The target is a lipocalin-like domain-containing protein from Flavobacteriaceae.

Target sequence: MRKIFIVSLLLALVTSCKPTIDTKSQVGLKGNWKITNVSYPGAEYFKATSFQIADSKCFIGSTWSFVSNNNKGTMALTQCTDFQSDIVWSITPEKEFTLKFIGEDAKARKVTQGYRMRVANQSANSFQLIDKINVGGNTADIVYQFERTN

Starting minibinder sequence: QIVALVNLADARFEENADELLELAKEAKKKGKPVTVVIQANAEDDDQRRRYRRIAAELKDLGITVLEEELVNQ

This is the structural model for those sequences.
């Protein structure tokens, strides 16, 4: 299969969304990571589809790479379905993590919107992304635990 | 509270629906309140059929079902 020009065009479109970044937090995410757990604080029975891609638990074991100096990266699922994508991301001074999937798998599944989550508990080797969602007039959180792999 | 957010466009929808129904039955047996939100593209005929099927099963269990268009919060 051949790569096509569309990836470069989509990267240009994504860069228009983020006026201000938190450089220290972004440098801290540089490198390779794995989601080791997905949790739902305060919920006993919870099921959600993440990013219009797959059930949230399917992201356990997924691999992520972040390049801090150009706000690019990659991710891949390791279970449930074959999905991998180039990504663009940023962290605002308010600790919002922004994410957009820009690879061919994302286009094929029509995953074209951006996502906003919160960065929490950031350290040298771990951090969390928290997706706050509205469900039936209430809020619920999906927490993705990231651990550094290299 | 028990919350389920299911995307009808998910390639694994049938497996997700089966698991959702099991969770809903277990929660109702324990007397827990259950709310299901189903994310759909209202213009997609396949998604509308999937919605009607799972919503009917959930309503037969006495579960509140809400529909949201595919939006990120």
């Amino acid at each position: 299969m051949r790569k096509i020009f569309i990836v470069s065009l989509l990267l240009a479109l994504v860069t228009s969304c983020k006026p201000t970044i938190d450089t220290k937090s972004q440098v801290g995410l540089k490198g390779n990571w794995k989601i080791t757990n997905v949790s739902y604080p305060g919920a006993e029975y919870f099921k959600a589809t993440s990013f219009q891609i797959a059930d949230s638990k399917c992201f356990i074991g997924s691999t992520w790479s972040f390049v801090s100096n150009n706000n690019k990266g990659t991710m891949a699922l390791t279970q449930c379905t074959d999905f991998q994508s180039d990504i663009v991301w940023s962290i605002t001074p308010e600790k919002e993590f922004t994410l957009k999937f820009i690879g061919e798998d994302a286009k094929a599944r029509k995953v074209t919107q951006g996502y906003r989550m919160r960065v929490a508990n950031q350290s040298a080797n771990s951090f969390q992304l928290i997706d706050k969602i509205n469900v039936g007039g209430n809020t619920a959180d999906i927490v993705y635990q990231f651990e550094r792999t290299n | 509270q028990i919350v389920a957010l299911v995307n009808l466009a998910d390639a694994r929808f049938e497996e997700n629906a089966d698991e959702l129904l099991e969770l809903a039955k277990e929660a109702k047996k324990k007397g827990k309140p259950v709310t299901v939100v189903i994310q759909a593209n209202a213009e997609d005929d396949d998604q509308r059929r999937r919605y009607r099927r799972i919503a009917a099963e959930l309503k037969d269990l006495g579960i509140t079902v809400l529909e949201e268009e595919l939006v990120n919060q």

All structures and binding outcomes described here are computed predictions, not measurements.

The first variant, I2F/Q73N, leaves predicted affinity about level. Phe2 in the binder's first strand lies against target Tyr45, as Ile2 does, so the ring finds no new partner. At the C-terminus, Asn73 trades faint contacts for packing with target Gly114 and Tyr115, while binder Leu23 loses Tyr45. The starting design remains the parent sequence.

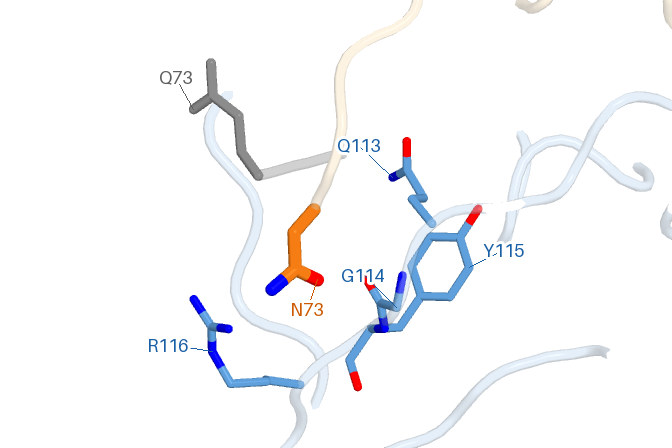
Q73N near target Gly114 and Tyr115, with the old binder overlaid on the new pose, the old side chain gray, the new one orange and target residues blue. In every panel, a dashed line is a polar contact in that particular model; the discussion ignores those that don't recur across predictions.

With L5Y/L20M, predicted affinity falls. In the parent sequence, Leu5 pairs its backbone with target Lys47 and Thr49 and rests its side chain on Ala48 and Ile133, while Leu20 in the first helix touches Lys47. The variant cannot be placed reliably. A bulky tyrosine may crowd the paired strands, but Met20 could also be responsible.

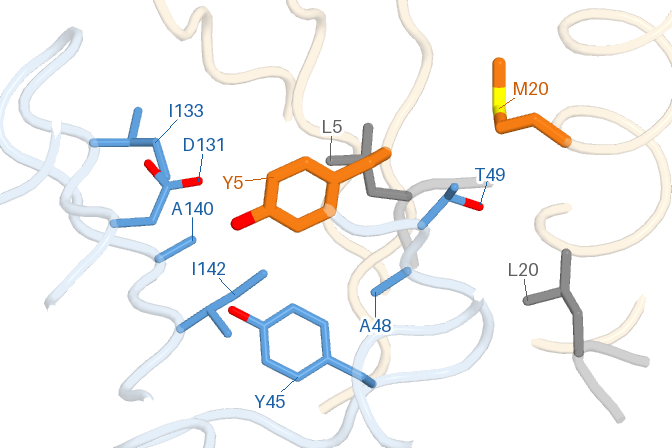
L5Y/L20M amid target Tyr45, Ala48, Thr49 and Ile133.

N16S/L70V raises predicted affinity. Binder Asn16, in the first helix, sits against target Lys47, whereas the shorter serine only grazes Lys47 and Asp55. Val70 in the third strand keeps leucine's contact with target Gln52. Both side chains shrink, and the contacts do not explain the gain. This variant becomes the parent sequence.

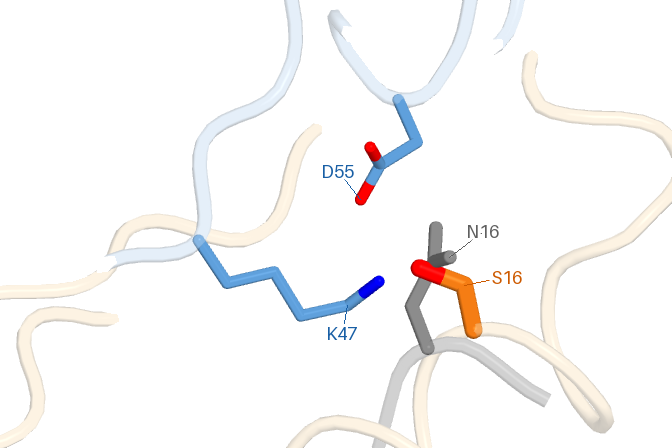
N16S beside target Lys47 and Asp55.

Predicted affinity falls sharply for Q1F/V70Y. Before the edits, the binder's N-terminal Gln1 only brushes target Ala43, and Val70 meets Gln52. With aromatic rings at both positions, no dependable binding mode emerges. Tyrosine may be too large for a site that accepts valine and leucine, though its effect cannot be separated from that of Phe1.

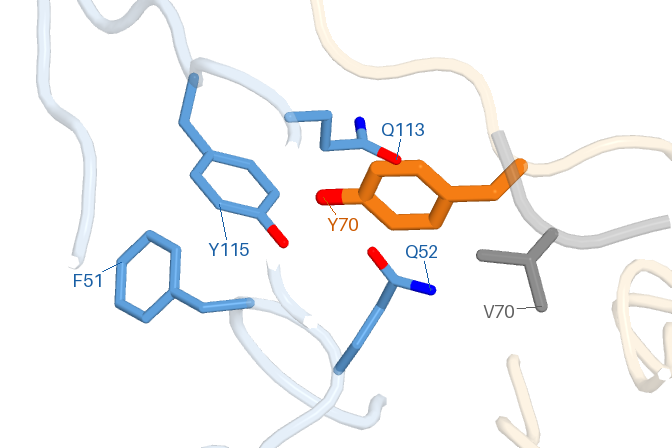
V70Y with target Phe51, Gln52, Gln113 and Tyr115.

V6N/A9E makes little difference to predicted affinity. Asn6 forms hydrogen bonds with target Thr49, which Val6 hardly reaches. In the following binder loop, Glu9 contacts target Ala54 and bonds to the backbone of Asp55, but Ala9's backbone hydrogen bond to Arg109 is gone. Gains and losses may cancel, and the parent sequence is unchanged.

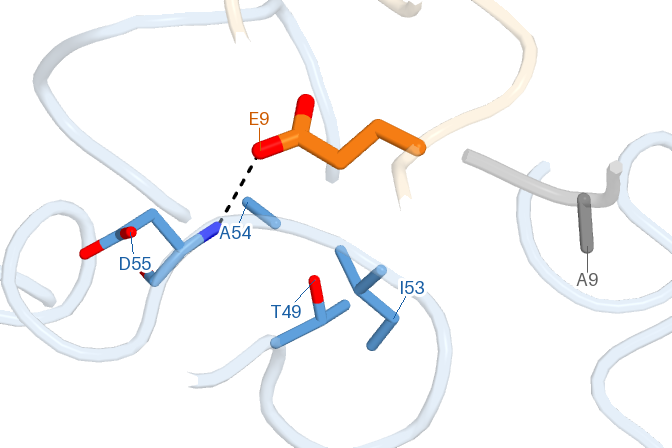
A9E near target Thr49, Ala54 and Asp55, with the old binder overlaid on the new pose.

Q1M/E26Q brings a large fall in predicted affinity. Binder Gln1 has only its marginal contact with target Ala43 to lose, while Glu26 in the first helix leans on Tyr45. The variant's placement is uncertain, leaving the cause unresolved. Like the preceding edit at position 1, this one puts a hydrophobic residue at the chain's tip.

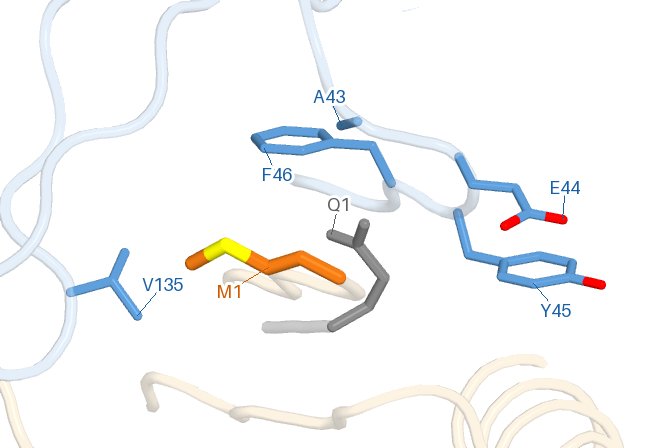
Q1M near target Ala43, Glu44 and Tyr45.

For I2L/V3L, predicted affinity rises substantially. Ile2 only skims target Phe46 in the parent sequence, whereas Leu2 rests on Tyr45. Val3 touches Phe46 alone; Leu3 reaches Phe46, Val135 and Asn138, and its backbone pairs with Tyr45 and Lys47. Binder Ala11 also gains a backbone hydrogen bond to target Ile53 and contact with Thr81, although binder Leu23 and Lys32 lose aromatic contacts. The longer reach of leucine plausibly fills this largely hydrophobic patch and secures the strand pairing. Both edits enter the parent sequence.

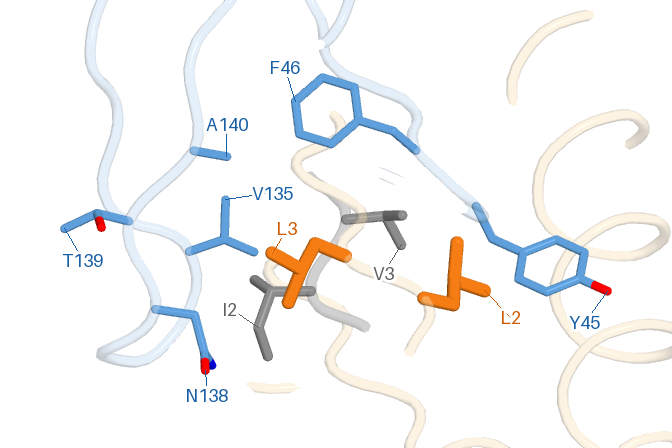
I2L/V3L against target Tyr45, Phe46, Val135 and Asn138, with the old binder overlaid on the new pose.

L2I/L3Q causes predicted affinity to fall steeply. Ile2 still meets target Tyr45. Gln3 retains Phe46, Val135 and the backbone bond to Lys47, but loses Asn138 and the backbone bond to Tyr45, and binder Ala11 parts from target Ile53 and Thr81. A polar amide probably suits the hydrophobic patch poorly, though Leu2 is removed at the same time.

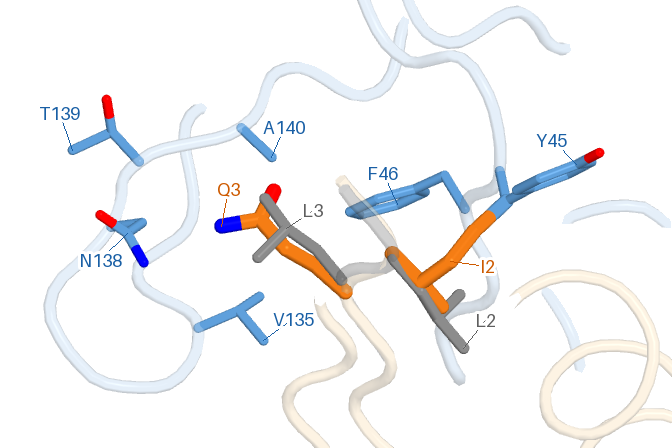
L2I/L3Q with target Tyr45, Phe46, Val135 and Asn138.

Under R12V/S16Q, predicted affinity falls a long way. The binder's loop residue Arg12 lies along target Cys80 and hydrogen bonds to its backbone, which a valine side chain cannot do. Gln16 adds length where serine just clears target Lys47 and Asp55. Either edit could account for the lack of a well-defined complex.

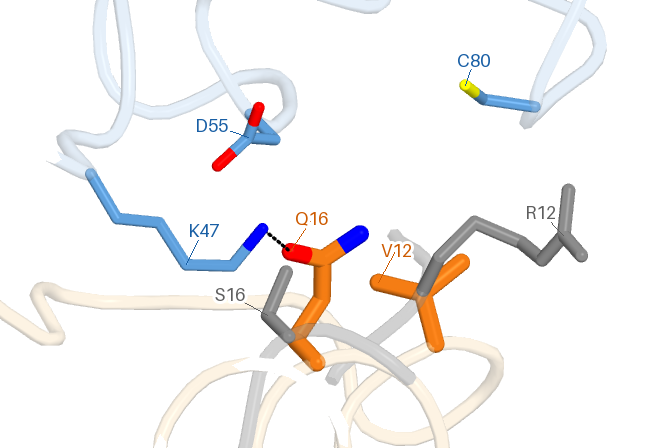
R12V/S16Q near target Lys47, Asp55 and Cys80.

The variant D10Q/L23M shows a marked fall in predicted affinity. Asp10, in the binder's loop, touches target Ala54 and bonds to the backbone of Asp55, whereas Gln10 holds no stable contact. Met23 extends leucine's contact with target Lys47 to Tyr45 and Phe46, yet binder Leu3 loses target Asn138. The short aspartate may anchor the loop in a way that the longer, neutral glutamine cannot.

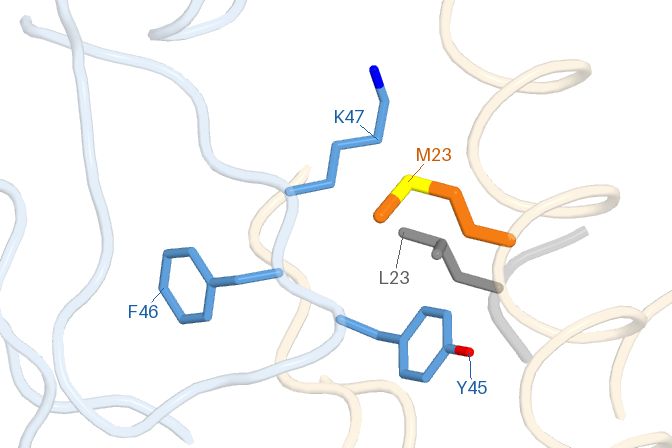
L23M beside target Tyr45, Phe46 and Lys47.

Predicted affinity rises with K25R/A27V, both in the binder's first helix. Neither lysine nor arginine at position 25 engages the target consistently. Val27 packs against target Tyr45, which alanine scarcely reaches, while binder Glu26 leaves that ring. Binder Leu2 gains target Phe46, and binder Asn41 bonds to the backbone of target Arg109. Better coverage of Tyr45 is a plausible but unisolated cause. The pair joins the parent sequence.

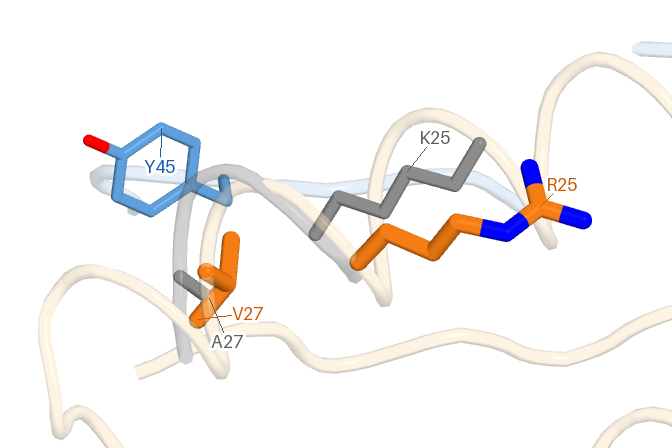
K25R/A27V, shown with target Tyr45.

D10Q/A11L produces a steep fall in predicted affinity. In the parent sequence, Asp10 sits against target Thr49 and Ala54, and Ala11 pairs its backbone with Ile53 while touching Thr81. The variant has no trustworthy pose. Enlarging both residues may keep this loop from approaching the target closely.

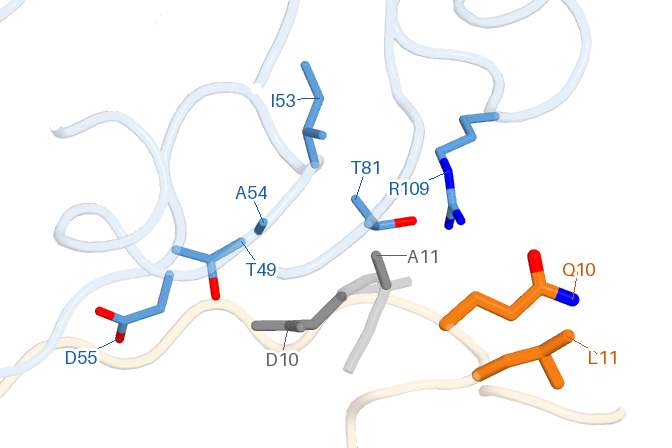
D10Q/A11L near target Thr49, Ile53, Ala54 and Thr81, with the variant overlaid on the earlier design's pose.

Applied to the current parent sequence, D10Q/L23M again makes predicted affinity fall sharply. Gln10 gives up aspartate's contacts with target Thr49 and Ala54. Met23 lies more fully on target Tyr45 than leucine does, but binder Leu3 loses its backbone bonds to Tyr45 and Lys47. Extra contact from the helix apparently cannot compensate for a looser strand and loop.

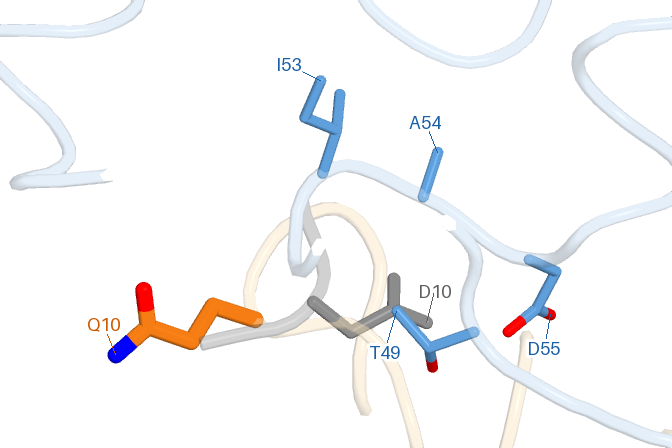
D10Q with target Thr49, Ile53, Ala54 and Asp55.

Predicted affinity holds roughly steady with L2F/V27A. Phe2 keeps target Tyr45 and Phe46 and adds Lys47, while Ala27 no longer holds Tyr45. Binder Asn41 also loses its hydrogen bonds to target Gln52 and Arg109. The larger ring may offset the smaller helix residue, or Val27 may simply be dispensable. The parent sequence stays as it is.

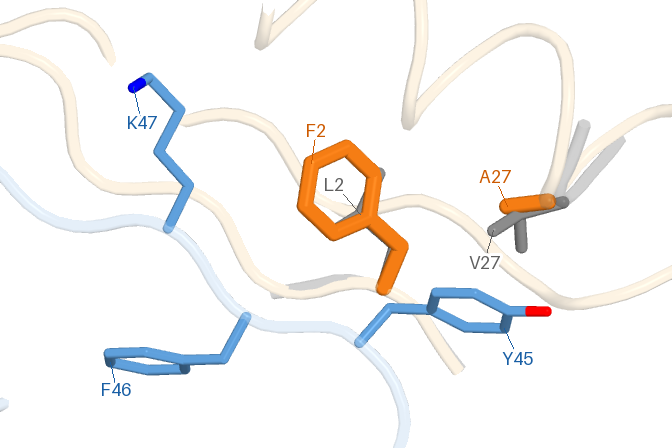
L2F/V27A beside target Tyr45, Phe46 and Lys47.

With N7H/L23W, the fall in predicted affinity is large. His7 preserves asparagine's backbone hydrogen bond to target Thr49 but not its packing with Thr49 and Gln52. Trp23 spreads over target Tyr45, Phe46 and Lys47, where leucine only brushes Tyr45. The binder shifts, and Leu3 loses its backbone pairing, suggesting that the bulky indole may displace the first strand.

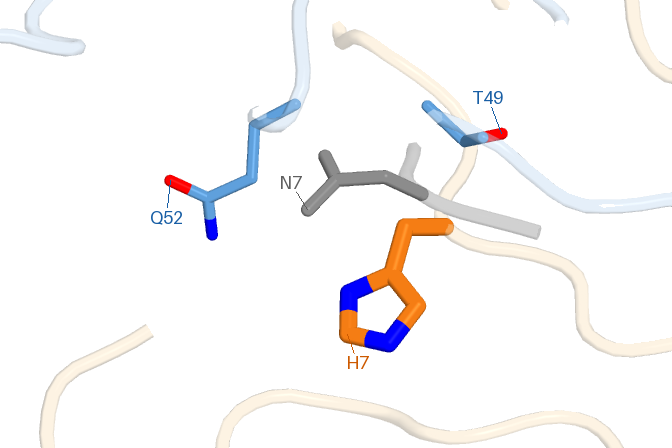
N7H next to target Thr49 and Gln52.

V70T/Q73R also leads to a fall in predicted affinity. Thr70 keeps valine's contact with target Gln52. Arg73, replacing a glutamine that grazes target Thr112, forms a salt bridge with Asp131 and touches Ile133. However, binder Asp10 loses target Thr49, and binder Asn41 loses its bonds to target Gln52 and Arg109. These losses, or the added polarity at position 70, may outweigh the terminal salt bridge.

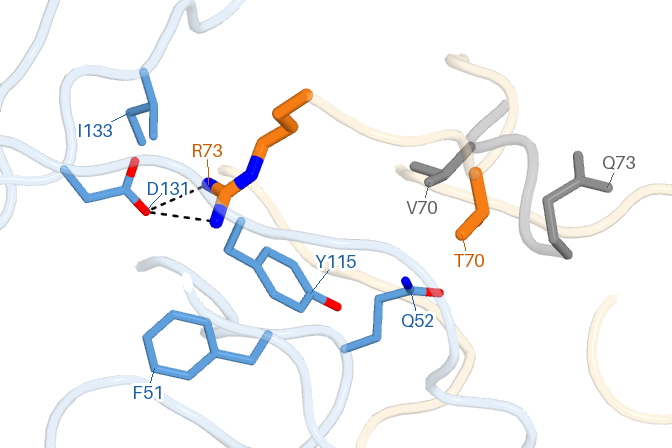
V70T/Q73R with target Gln52, Asp131 and Ile133, the old binder overlaid on the new pose.

For A4L/V6T, predicted affinity falls heavily. Both positions lie in the binder's pairing strand yet make only slight contact, Ala4 with target Lys47 and Val135, and Val6 with Thr49. The variant cannot be positioned with confidence. Since position 6 tolerates polar asparagine in an earlier variant, crowding by Leu4 is the likelier explanation, though it is not tested alone.

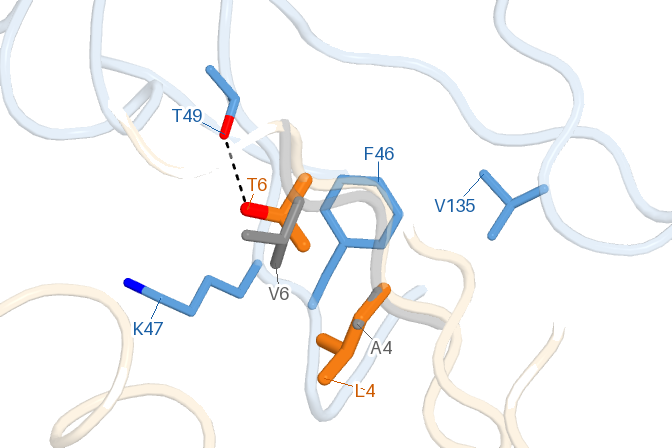
A4L/V6T near target Phe46, Lys47, Thr49 and Val135.

D10Q/K32N gives a pronounced fall in predicted affinity. It replaces binder Asp10, which contacts target Thr49 and Ala54, and binder Lys32, whose salt bridge with target Glu44 a neutral asparagine cannot reproduce. No reliable pose results. Every variant containing D10Q fares much worse, which implicates that edit, although it always comes with another.

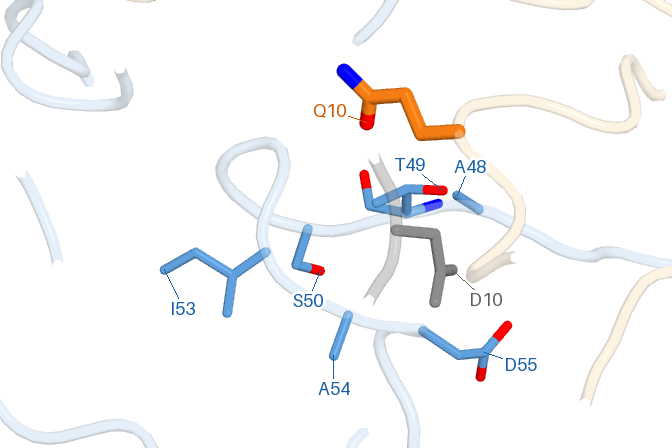
D10Q near target Thr49, Ala54 and Asp55, with the variant overlaid on the earlier design's pose.

The best design overall carries I2L/V3L/N16S/K25R/A27V/L70V. Its interface is confidently modelled, and its predicted affinity is far above that of the starting design.

Final sequence: QLLALVNLADARFEESADELLELAREVKKKGKPVTVVIQANAEDDDQRRRYRRIAAELKDLGITVLEEEVVNQ

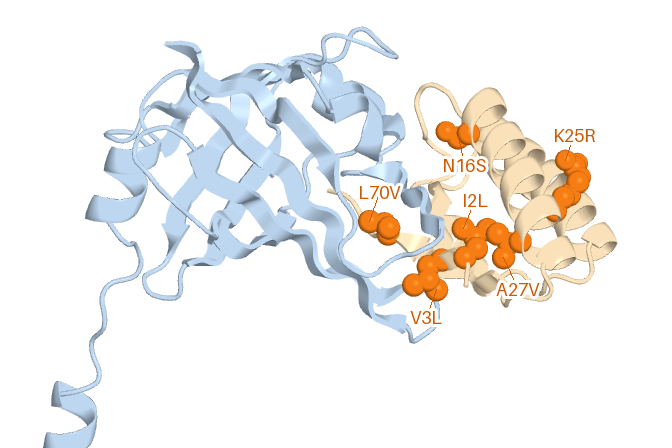
The whole final complex, with the target pale blue, the binder pale orange and side chains that differ from the start as orange spheres.

The predictions favor a binder whose first strand pairs with target Tyr45, Lys47 and Thr49 through the backbones of positions 3, 5 and 7. Leucines at 3 and 5 cover the hydrophobic patch around target Phe46 and Val135, position 2 takes leucine or phenylalanine against Tyr45, and Asn7 fits beside Thr49 and Gln52. The following loop does best with a short aspartate at 10 by target Ala54, a small alanine at 11 pairing with Ile53, and Arg12 bonding to the backbone of Cys80. Around this core, the favored design places Val27 and Lys30 on target Tyr45, Val70 on Gln52, and complementary charges at Glu19 and Lys32 opposite target Lys47 and Glu44.

With the caveat that all edits come in pairs, the predictions argue against a polar residue at binder position 3, a hydrophobic one at 1, glutamine at 10 or 16, and added bulk at 4, 5, 11, 23 or 70. New peripheral contacts are not predicted to pay off when they come at the expense of the strand pairing or the loop that follows it.